# Mutating a minibinder against a GNAT family acetyltransferase

The surface that this binder covered was a patch of helices on a GNAT family N-acetyltransferase from Paenibacillaceae. Leucine, methionine, phenylalanine and tyrosine side chains made it largely hydrophobic, with some polar and charged residues among them. The binder was a helical protein of 68 residues. All structures here were modeled, and every effect on binding is an estimate that has not been checked by experiment.

Target sequence: MSKELCGYICREDSDFSRCMTFLLETRRTADPGLRTEDAYAAMLRVLTYGALFRVEDERGEIAGLAGYTIGSPHQEYEDREVAYVEYCLAPVSRHGTSFFLKGLGMLVRTIQERHADVEWLSLAAAEDHPRNNRLYSKFARRIGRIEHPRMSMNVYAAPIEDVAKYTAKFD

Starting binder: MRNEKAMETYLVKKLLYDAIKIKLNMEKDEEKKKEYKKRLKKLKKELKEIKDNELSEEEIEEINSIIK

Folding the sequences together gives this model.
């Protein structure tokens, strides 16, 4: 029986170490605009207000990661019916494949299992990142904008059950 | 030359330390608070050992600029 991708919530210190090493190495090519201090700040928010999720391949190697928070940063994490995807990362070799939507499906199911009160999935794309804006528009609606001196963001949201339905066809 | 492995290890452990410290300040459950305090004590010792034995002052200043 062939092995498939598996998703896990990081729980042990070694899980976090593996994921952070993956992040620091992989972001150099897959997200070269991300500064190390920005990655640190994002992961601090994830570890404080949410959880770090990883996808492993059949060999147990990390294939991608996603960090989410309960509540959104622009609402001071008080909107606890919202799960906000703070950051996600995969190697360039997985870009342009079904990997993102497969990973999103695993993440959404995991969030639903862990957080019964979550009703919405939300995430943001940089205004000048046409690929992510097109991708997110397939399963969510643009609901707002965060203005920032370095990078303004388009905010997307959808009912989490609708995202689960959309991604189920990529399982 | 730079000890990039030790710098990455320090950054990861510092990240965990900072997150758990924030969580401890928000936590109301005494059993979870005890667990957080135990983890913080272990992490603090490990951070000190890496800082004292594996990192230069320049590497420490670079790390501090990242976490500020």
């Amino acid at each position: 029986m062939s092995k498939e991708l598996c998703g896990y919530i990081c729980r042990e210190d070694s899980d976090f170490s593996r994921c952070m090493t993956f992040l620091l190495e992989t972001r150099r090519t897959a997200d070269p605009g991300l500064r190390t201090e920005d990655a640190y700040a994002a992961m601090l928010r994830v570890l404080t207000y949410g959880a770090l999720f990883r996808v492993e391949d059949e060999r147990g190697e990390i294939a991608g990661l996603a960090g989410y928070t309960i509540g959104s940063p622009h609402q001071e994490y008080e909107d606890r019916e919202v799960a906000y995807v703070e950051y996600c990362l995969a190697p360039v070799s997985r870009h342009g494949t079904s990997f993102f939507l497969k990973g999103l499906g695993m993440l959404v199911r995991t969030i639903q299992e862990r957080h019964a009160d979550v009703e919405w999935l939300s995430l943001a794309a940089a205004e000048d990142h046409p690929r992510n804006n097109r991708l997110y528009s397939k399963f969510a609606r643009r609901i707002g904008r965060i203005e920032h001196p370095r990078m303004s963001m388009n905010v997307y949201a959808a009912p989490i059950e609708d995202v689960a339905k959309y991604t189920a066809k990529f399982d | 030359m730079r000890n990039e492995k030790a710098m990455e290890t320090y950054l990861v452990k510092k990240l965990l330390y900072d997150a758990i410290k924030i969580k401890l300040n928000m936590e109301k459950d005494e059993e979870k608070k005890k667990e957080y305090k135990k983890r913080l004590k272990k992490l603090k010792k490990e951070l000190k050992e890496i800082k004292d034995n594996e990192l230069s002052e320049e590497e420490i200043e670079e790390i501090n600029s990242i976490i500020k």

The binder's first helix made most of the contacts. Its Val12, Leu15 and Leu16 lay against target residues including Phe16, Met20 and Tyr40, while its Ala19, Ile22 and Lys23 covered the area around target Leu47 and Thr48. Arg39 in the second helix formed a salt bridge with target Asp13, and Ile66 and Ile67 in the third rested on target Tyr40. Each mutant was made from, and compared with, the best design so far, called the template.

1. Glu8Lys and Asp18Lys, both in the first helix, left predicted binding about the same. Position 8 no longer put a negative charge near target Glu25, but the lysine only grazed the surface. Lys18 traded a hydrogen bond to target Tyr40 for contact with target Leu44. Gains and losses may have canceled, and the starting design remained the template.

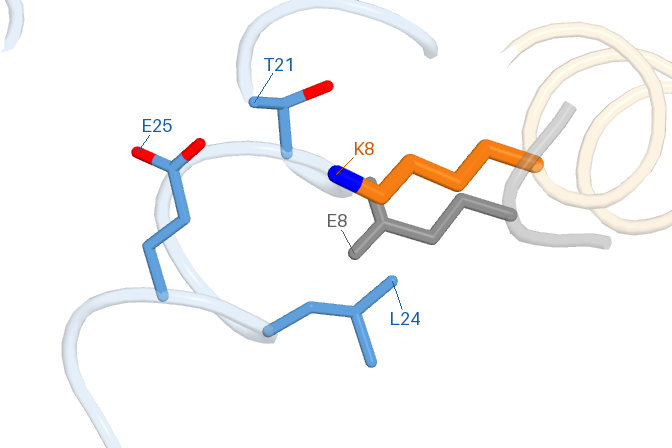
Glu8Lys beside target Thr21, Leu24 and Glu25, with the old side chain in gray, the new one in orange and target residues in blue. In every panel, a dashed line is a polar contact in that particular model; only those that persist from model to model count as bonds in the text.

2. Leu11Ala, in the first helix, was predicted to strengthen binding. Alanine still touched target Tyr40. Binder Lys14 and Leu15 lost some contacts, but Glu8 gained a hydrogen bond to target Thr21, Val12 reached target Phe16, and Lys13 formed a salt bridge with target Asp13. The smaller side chain may have let the helix settle more comfortably. This mutant became the template.

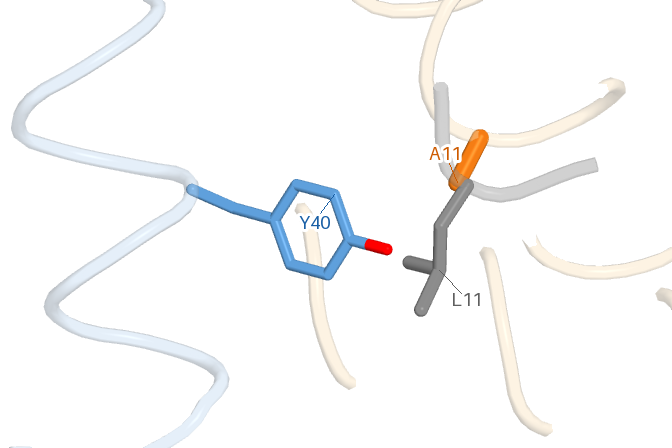
Leu11Ala beside target Tyr40.

3. Lys23Glu and Glu46Ala made predicted binding much weaker, and the mutant could not be placed reliably on the target. Lys23 had leaned on target Thr48 and donated a hydrogen bond to the backbone of target Leu47, a bond glutamate cannot supply. Any benefit from removing the second helix's Glu46, which sat near the similarly charged target Asp13, was evidently outweighed. Neither mutation was kept.

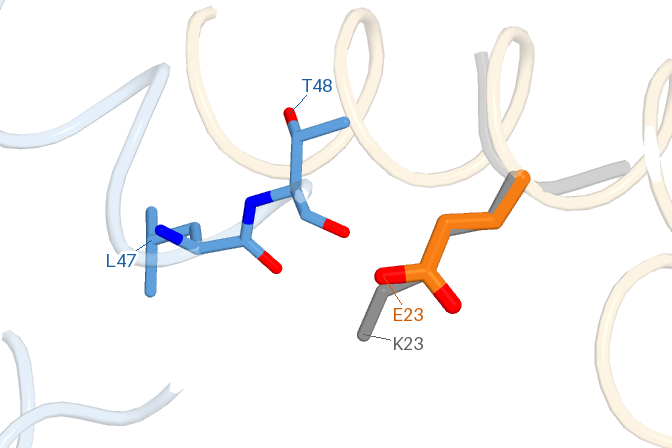
Lys23Glu with target Leu47 and Thr48, the mutant overlaid on the template's pose.

4. Ile22Val, in the first helix, was predicted to weaken binding greatly and was discarded. Valine, one carbon smaller, still rested on target Thr48, and the only contact lost was between binder Leu16 and target Asp13. The contacts did not explain so large an effect.

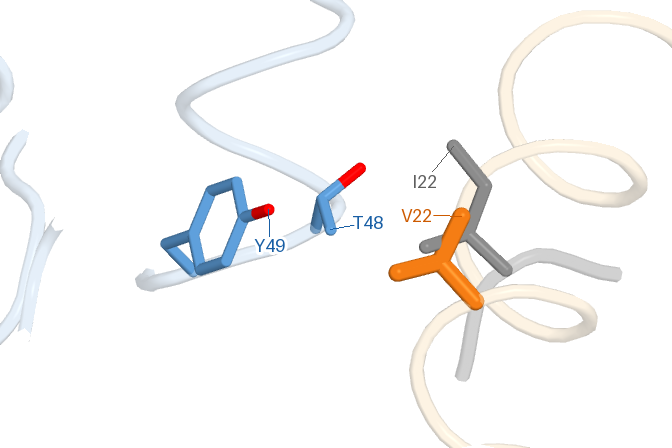
Ile22Val beside target Thr48 and Tyr49.

5. With Leu15Glu, Leu16Ala and Ile66Met, predicted binding was far weaker, and no dependable model of the complex emerged. Leu15 had nestled among target Tyr40, Met43 and Leu44, where burying a charge would probably be costly. Alanine at 16 offered less to cover target Phe16 and Leu47, and methionine altered the third helix's foothold. The three effects could not be separated, and the template stood.

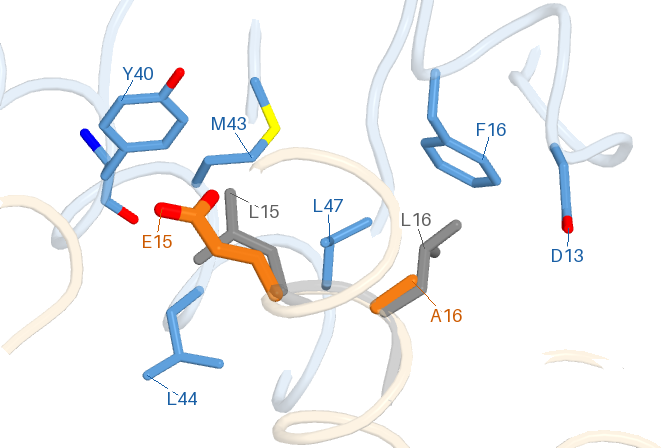
Leu15Glu and Leu16Ala overlaid on the template's pose, with target Asp13, Phe16, Tyr40, Met43, Leu44 and Leu47.

6. Glu46Ile was predicted to weaken binding. It removed the negative charge near target Asp13, but isoleucine found no lasting contact, and binder Arg39 lost its salt bridge to that aspartate. Glu46 may have helped position the arginine, so an apparent charge clash is not always worth removing. The template kept its glutamate.

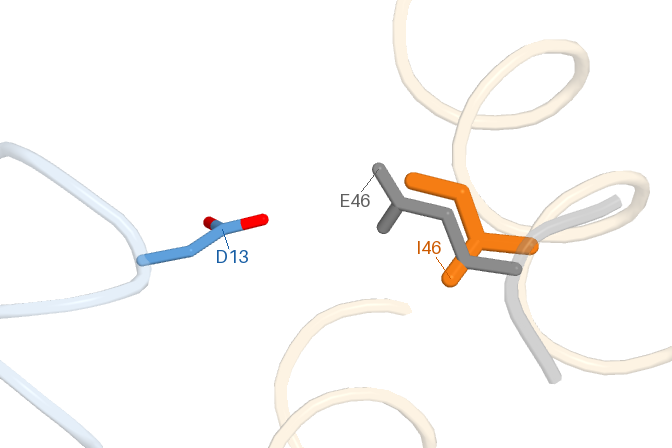
Glu46Ile near target Asp13.

7. Ala19Gly made predicted binding much weaker and left the binder's position uncertain. The alanine's methyl group had touched target Leu47 and Thr48. Glycine removes that group and also tends to destabilize helices, and either effect could have accounted for the result. The mutation was dropped.

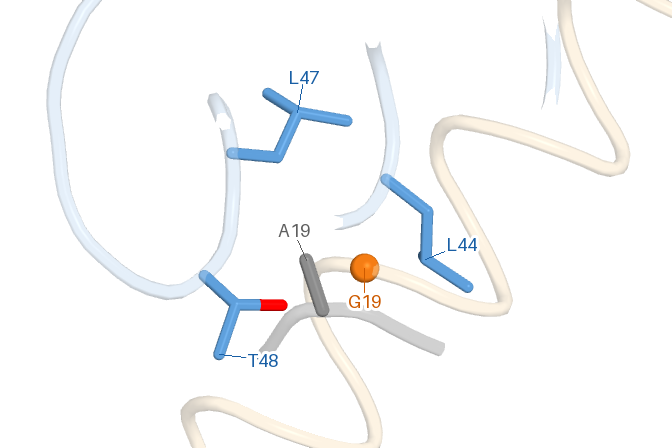
Ala19Gly with target Leu44, Leu47 and Thr48.

8. Ala11Phe, Lys23Glu and Leu43Phe together were predicted to weaken binding sharply, with no trustworthy bound arrangement. Phenylalanine returned bulk to position 11 beside target Tyr40, where trimming had helped, and glutamate again removed the hydrogen bond donor at 23. Leu43, in the second helix, had only brushed target Asp13. No single mutation could be blamed from this mutant, and none was carried forward.

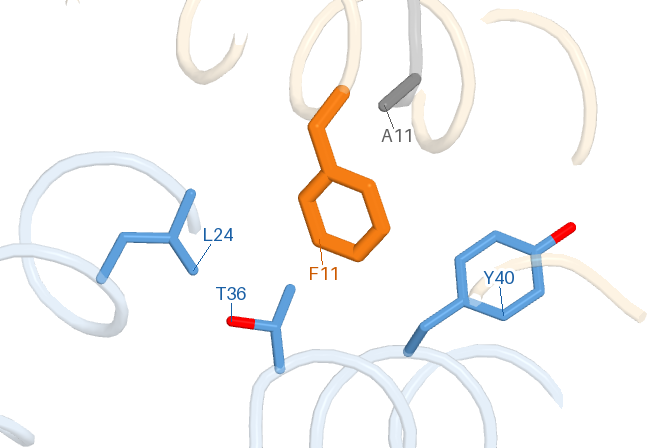
Ala11Phe with target Leu24, Thr36 and Tyr40.

9. Ala11Lys, Lys23Pro and Glu46Asp gave far weaker predicted binding and no reliable placement, so the template was unchanged. Proline was a plausible cause, since it disrupts helices and cannot replace lysine's bond to target Leu47. However, the long, charged side chain at 11 and the shorter acid at 46 may also have contributed.

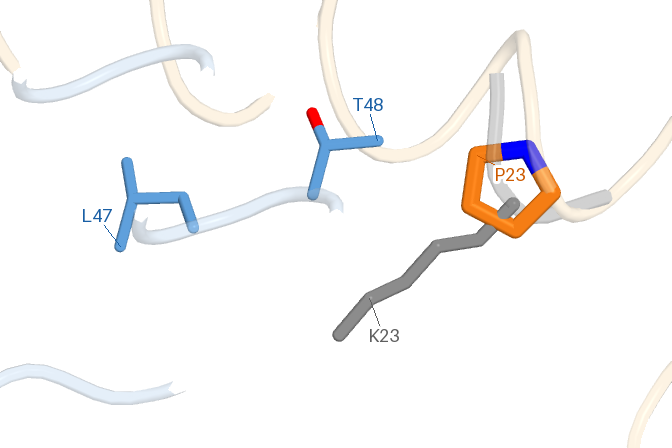
Lys23Pro with target Leu47 and Thr48, the mutant superimposed on the template's pose.

10. Lys23Arg, Ile66Phe and Ile67Lys were predicted to weaken binding greatly. This happened even though arginine formed hydrogen bonds to the target backbone at Leu47, Thr48 and Gly50, and binder Leu15, Asp18 and Ile22 gained contacts. Position 66 lost touch with target Glu37, binder Ala11 and Leu16 each lost a contact, and Lys67 put a charged residue against target Tyr40. The third helix may have fitted less well, though its mutations were not tested separately. All three changes were set aside.

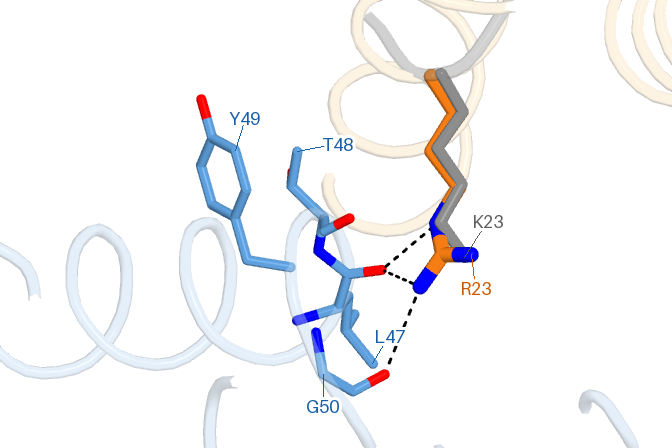
Lys23Arg with target Leu47, Thr48, Tyr49 and Gly50.

11. After Val12Glu, Leu15Ala and Ile22Ala, predicted binding was much weaker, and the complex could not be modeled with confidence. Val12 had rested on target Phe16, Ser17 and Met20, a mostly nonpolar spot that probably suited a carboxylate poorly. The two alanines also cut hydrophobic surface from the first helix, so individual contributions were unclear. The template stayed as it was.

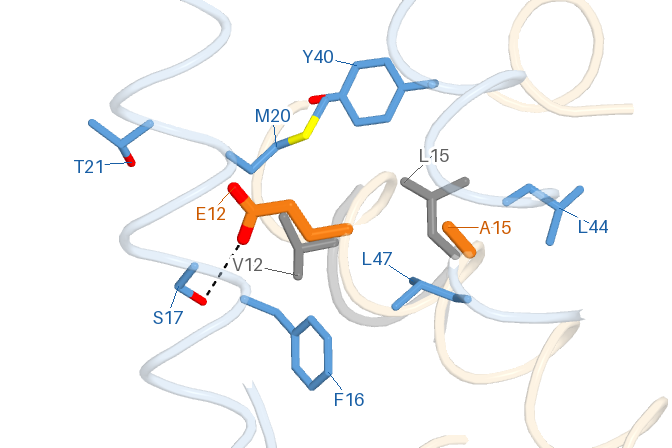
Val12Glu and Leu15Ala with target residues including Phe16, Met20, Tyr40 and Leu44.

12. Lys23Glu alone was predicted to weaken binding severely, again leaving no convincing bound position, and was rejected. This mutation was therefore sufficient to explain mutants 3 and 8, although their other changes were not necessarily harmless. The backbone carbonyl of target Leu47 carries a partial negative charge, which likely suited lysine's ammonium group and disfavored glutamate.

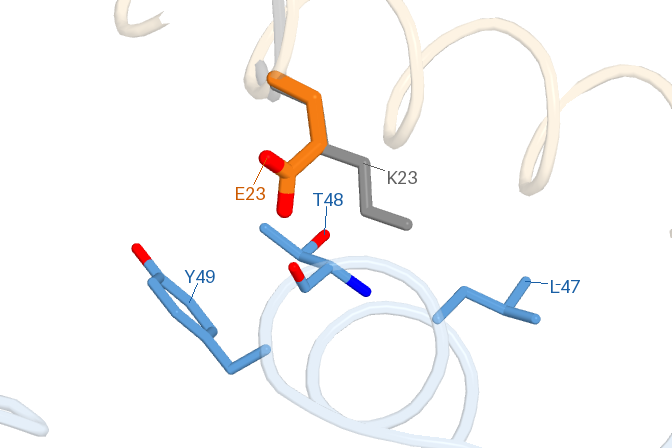
Lys23Glu overlaid on the template's pose, beside target Leu47, Thr48 and Tyr49.

13. Leu15Ile and Ala19Ile made predicted binding far weaker, with the binder's placement in doubt. Both positions faced the target helix that carries Tyr40, Leu44 and Leu47. Isoleucine is hydrophobic, but it branches close to the backbone and is much larger than alanine, so it may have crowded this interface at either site. Neither change was retained.

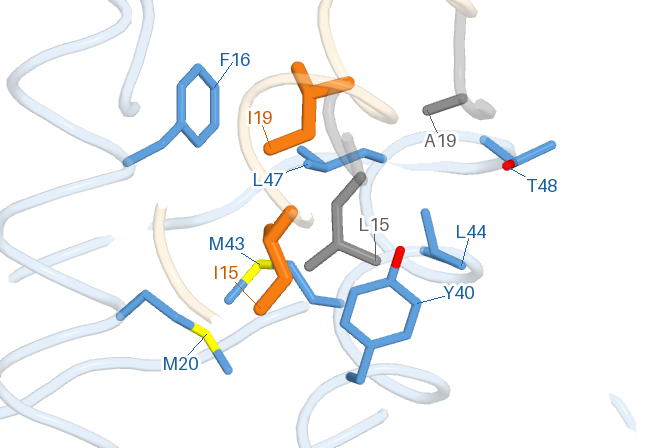
Leu15Ile and Ala19Ile with target residues including Tyr40, Met43, Leu44, Leu47 and Thr48.

14. Ala19Ser and Ile67Thr made predicted binding stronger, and both entered the template. Serine kept alanine's contacts with target Leu47 and Thr48, consistent with a site suited to a small side chain, while threonine stayed against target Tyr40. Each added a hydroxyl group, but the unchanged contacts revealed neither the reason for the gain nor which mutation supplied it.

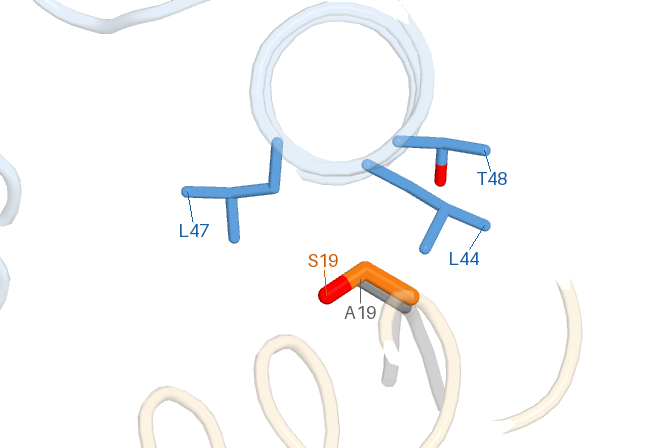
Ala19Ser with target Leu44, Leu47 and Thr48.

15. Val12Ile, Leu15Ala and Met26Gln were predicted to strengthen binding. The binder shifted, and Ile12 kept hold of target Phe16 and Met20 while reaching Leu23, Ala39 and Met43. Binder Ala15 fitted against target Tyr40, Met43 and Leu44, whereas Gln26 gave up methionine's contact with target Tyr49. Binder Glu8 exchanged its hydrogen bond to target Thr21 for a salt bridge with target Arg27, and binder Lys13 lost its bridge to target Asp13. Shrinking position 15 may have let a larger residue at 12 sit deeper, though no mutation was isolated. Leu15Ala had also appeared in mutant 11, which shows how much the accompanying changes can matter. All three were carried forward.

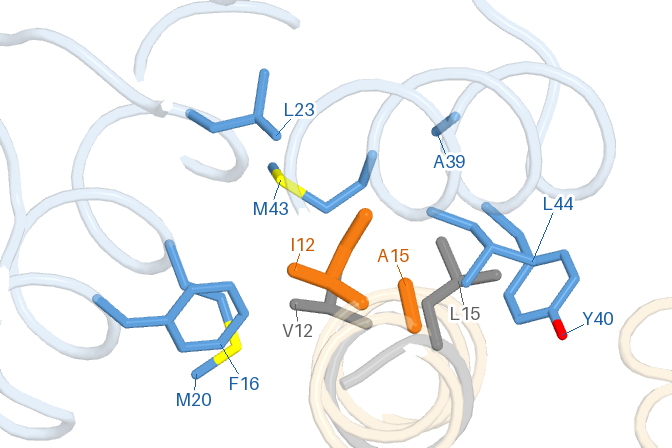
Val12Ile and Leu15Ala with target Phe16, Met20, Leu23, Ala39, Tyr40, Met43 and Leu44, the earlier binder overlaid on the mutant's pose.

16. With Glu8Thr, Leu16Met and Ser19Phe, predicted binding was much weaker, and no well-defined complex was found. Threonine could not reproduce the salt bridge to target Arg27, and a more flexible methionine replaced the leucine lying on target Phe16 and Leu47. Phenylalanine was probably too large for the space beside Leu47. Any of these could have contributed, and none was adopted.

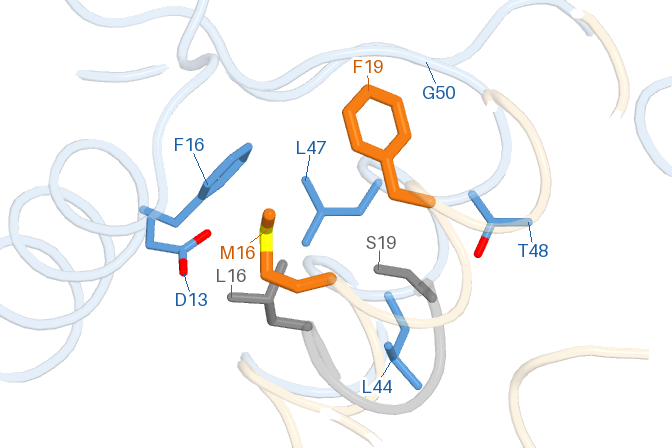
Leu16Met and Ser19Phe with target residues including Phe16, Leu44, Leu47 and Thr48.

17. Thr67Ile, which restored the starting residue in the third helix, was predicted to weaken binding. In this template, Thr67 both touched target Tyr40 and shared a backbone-mediated hydrogen bond with it. Isoleucine kept the contact but lost the bond, suggesting that the smaller, polar residue allowed better local geometry. Threonine stayed.

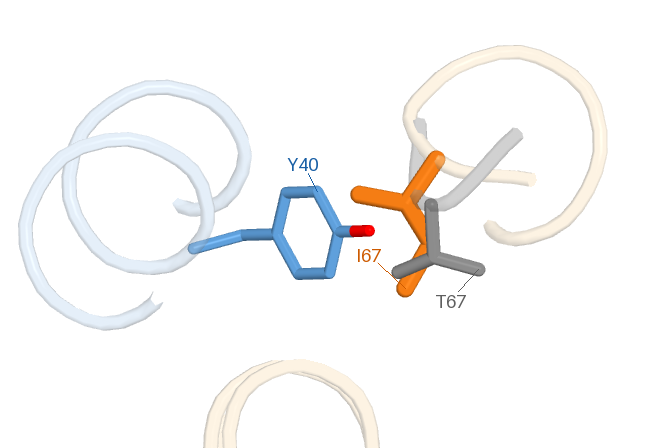
Thr67Ile beside target Tyr40.

The best design overall was mutant 15, which carried Leu11Ala, Val12Ile, Leu15Ala, Ala19Ser, Met26Gln and Ile67Thr. Its predicted binding was far stronger than that of the starting design, and its interface was modeled with confidence.

Final binder: MRNEKAMETYAIKKALYDSIKIKLNQEKDEEKKKEYKKRLKKLKKELKEIKDNELSEEEIEEINSITK

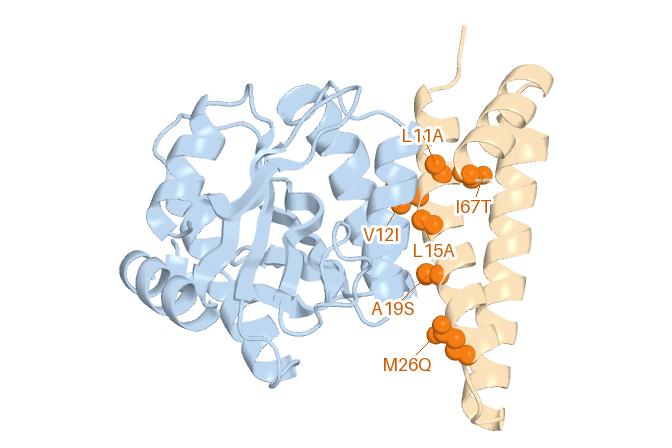
The final complex, with the target in pale blue, the binder in pale orange and side chains that differ from the start as orange spheres.

Against this target, the predictions favored a first helix with side chain sizes matched closely to the surface. Larger hydrophobic residues served at binder positions 12, 16 and 22: isoleucine among target Phe16, Met20 and Met43, leucine over target Phe16 and Leu47, and isoleucine on target Thr48. Small residues suited the positions between them and just upstream, with alanine at 11, alanine or serine at 19, and alanine at 15 when accompanied by Ile12 and Gln26.

Around that core, the favored design placed polar partners: Lys23 for the backbone of target Leu47, Glu8 for target Arg27, Arg39 for target Asp13, and Asp18 and Thr67 for target Tyr40. Binder Ile66 added packing on target Thr36 and Glu37.

Single mutations argued against glutamate at 23, glycine at 19, valine at 22 and isoleucine at 46 or 67. Combined mutations suggested, less certainly, avoiding acids at 12 and 15, bulk at 11 and 19, and proline at 23. Extra hydrogen bonds or hydrophobic bulk did not by themselves ensure stronger predicted binding, which appeared to depend more on how the whole helix sat on the target.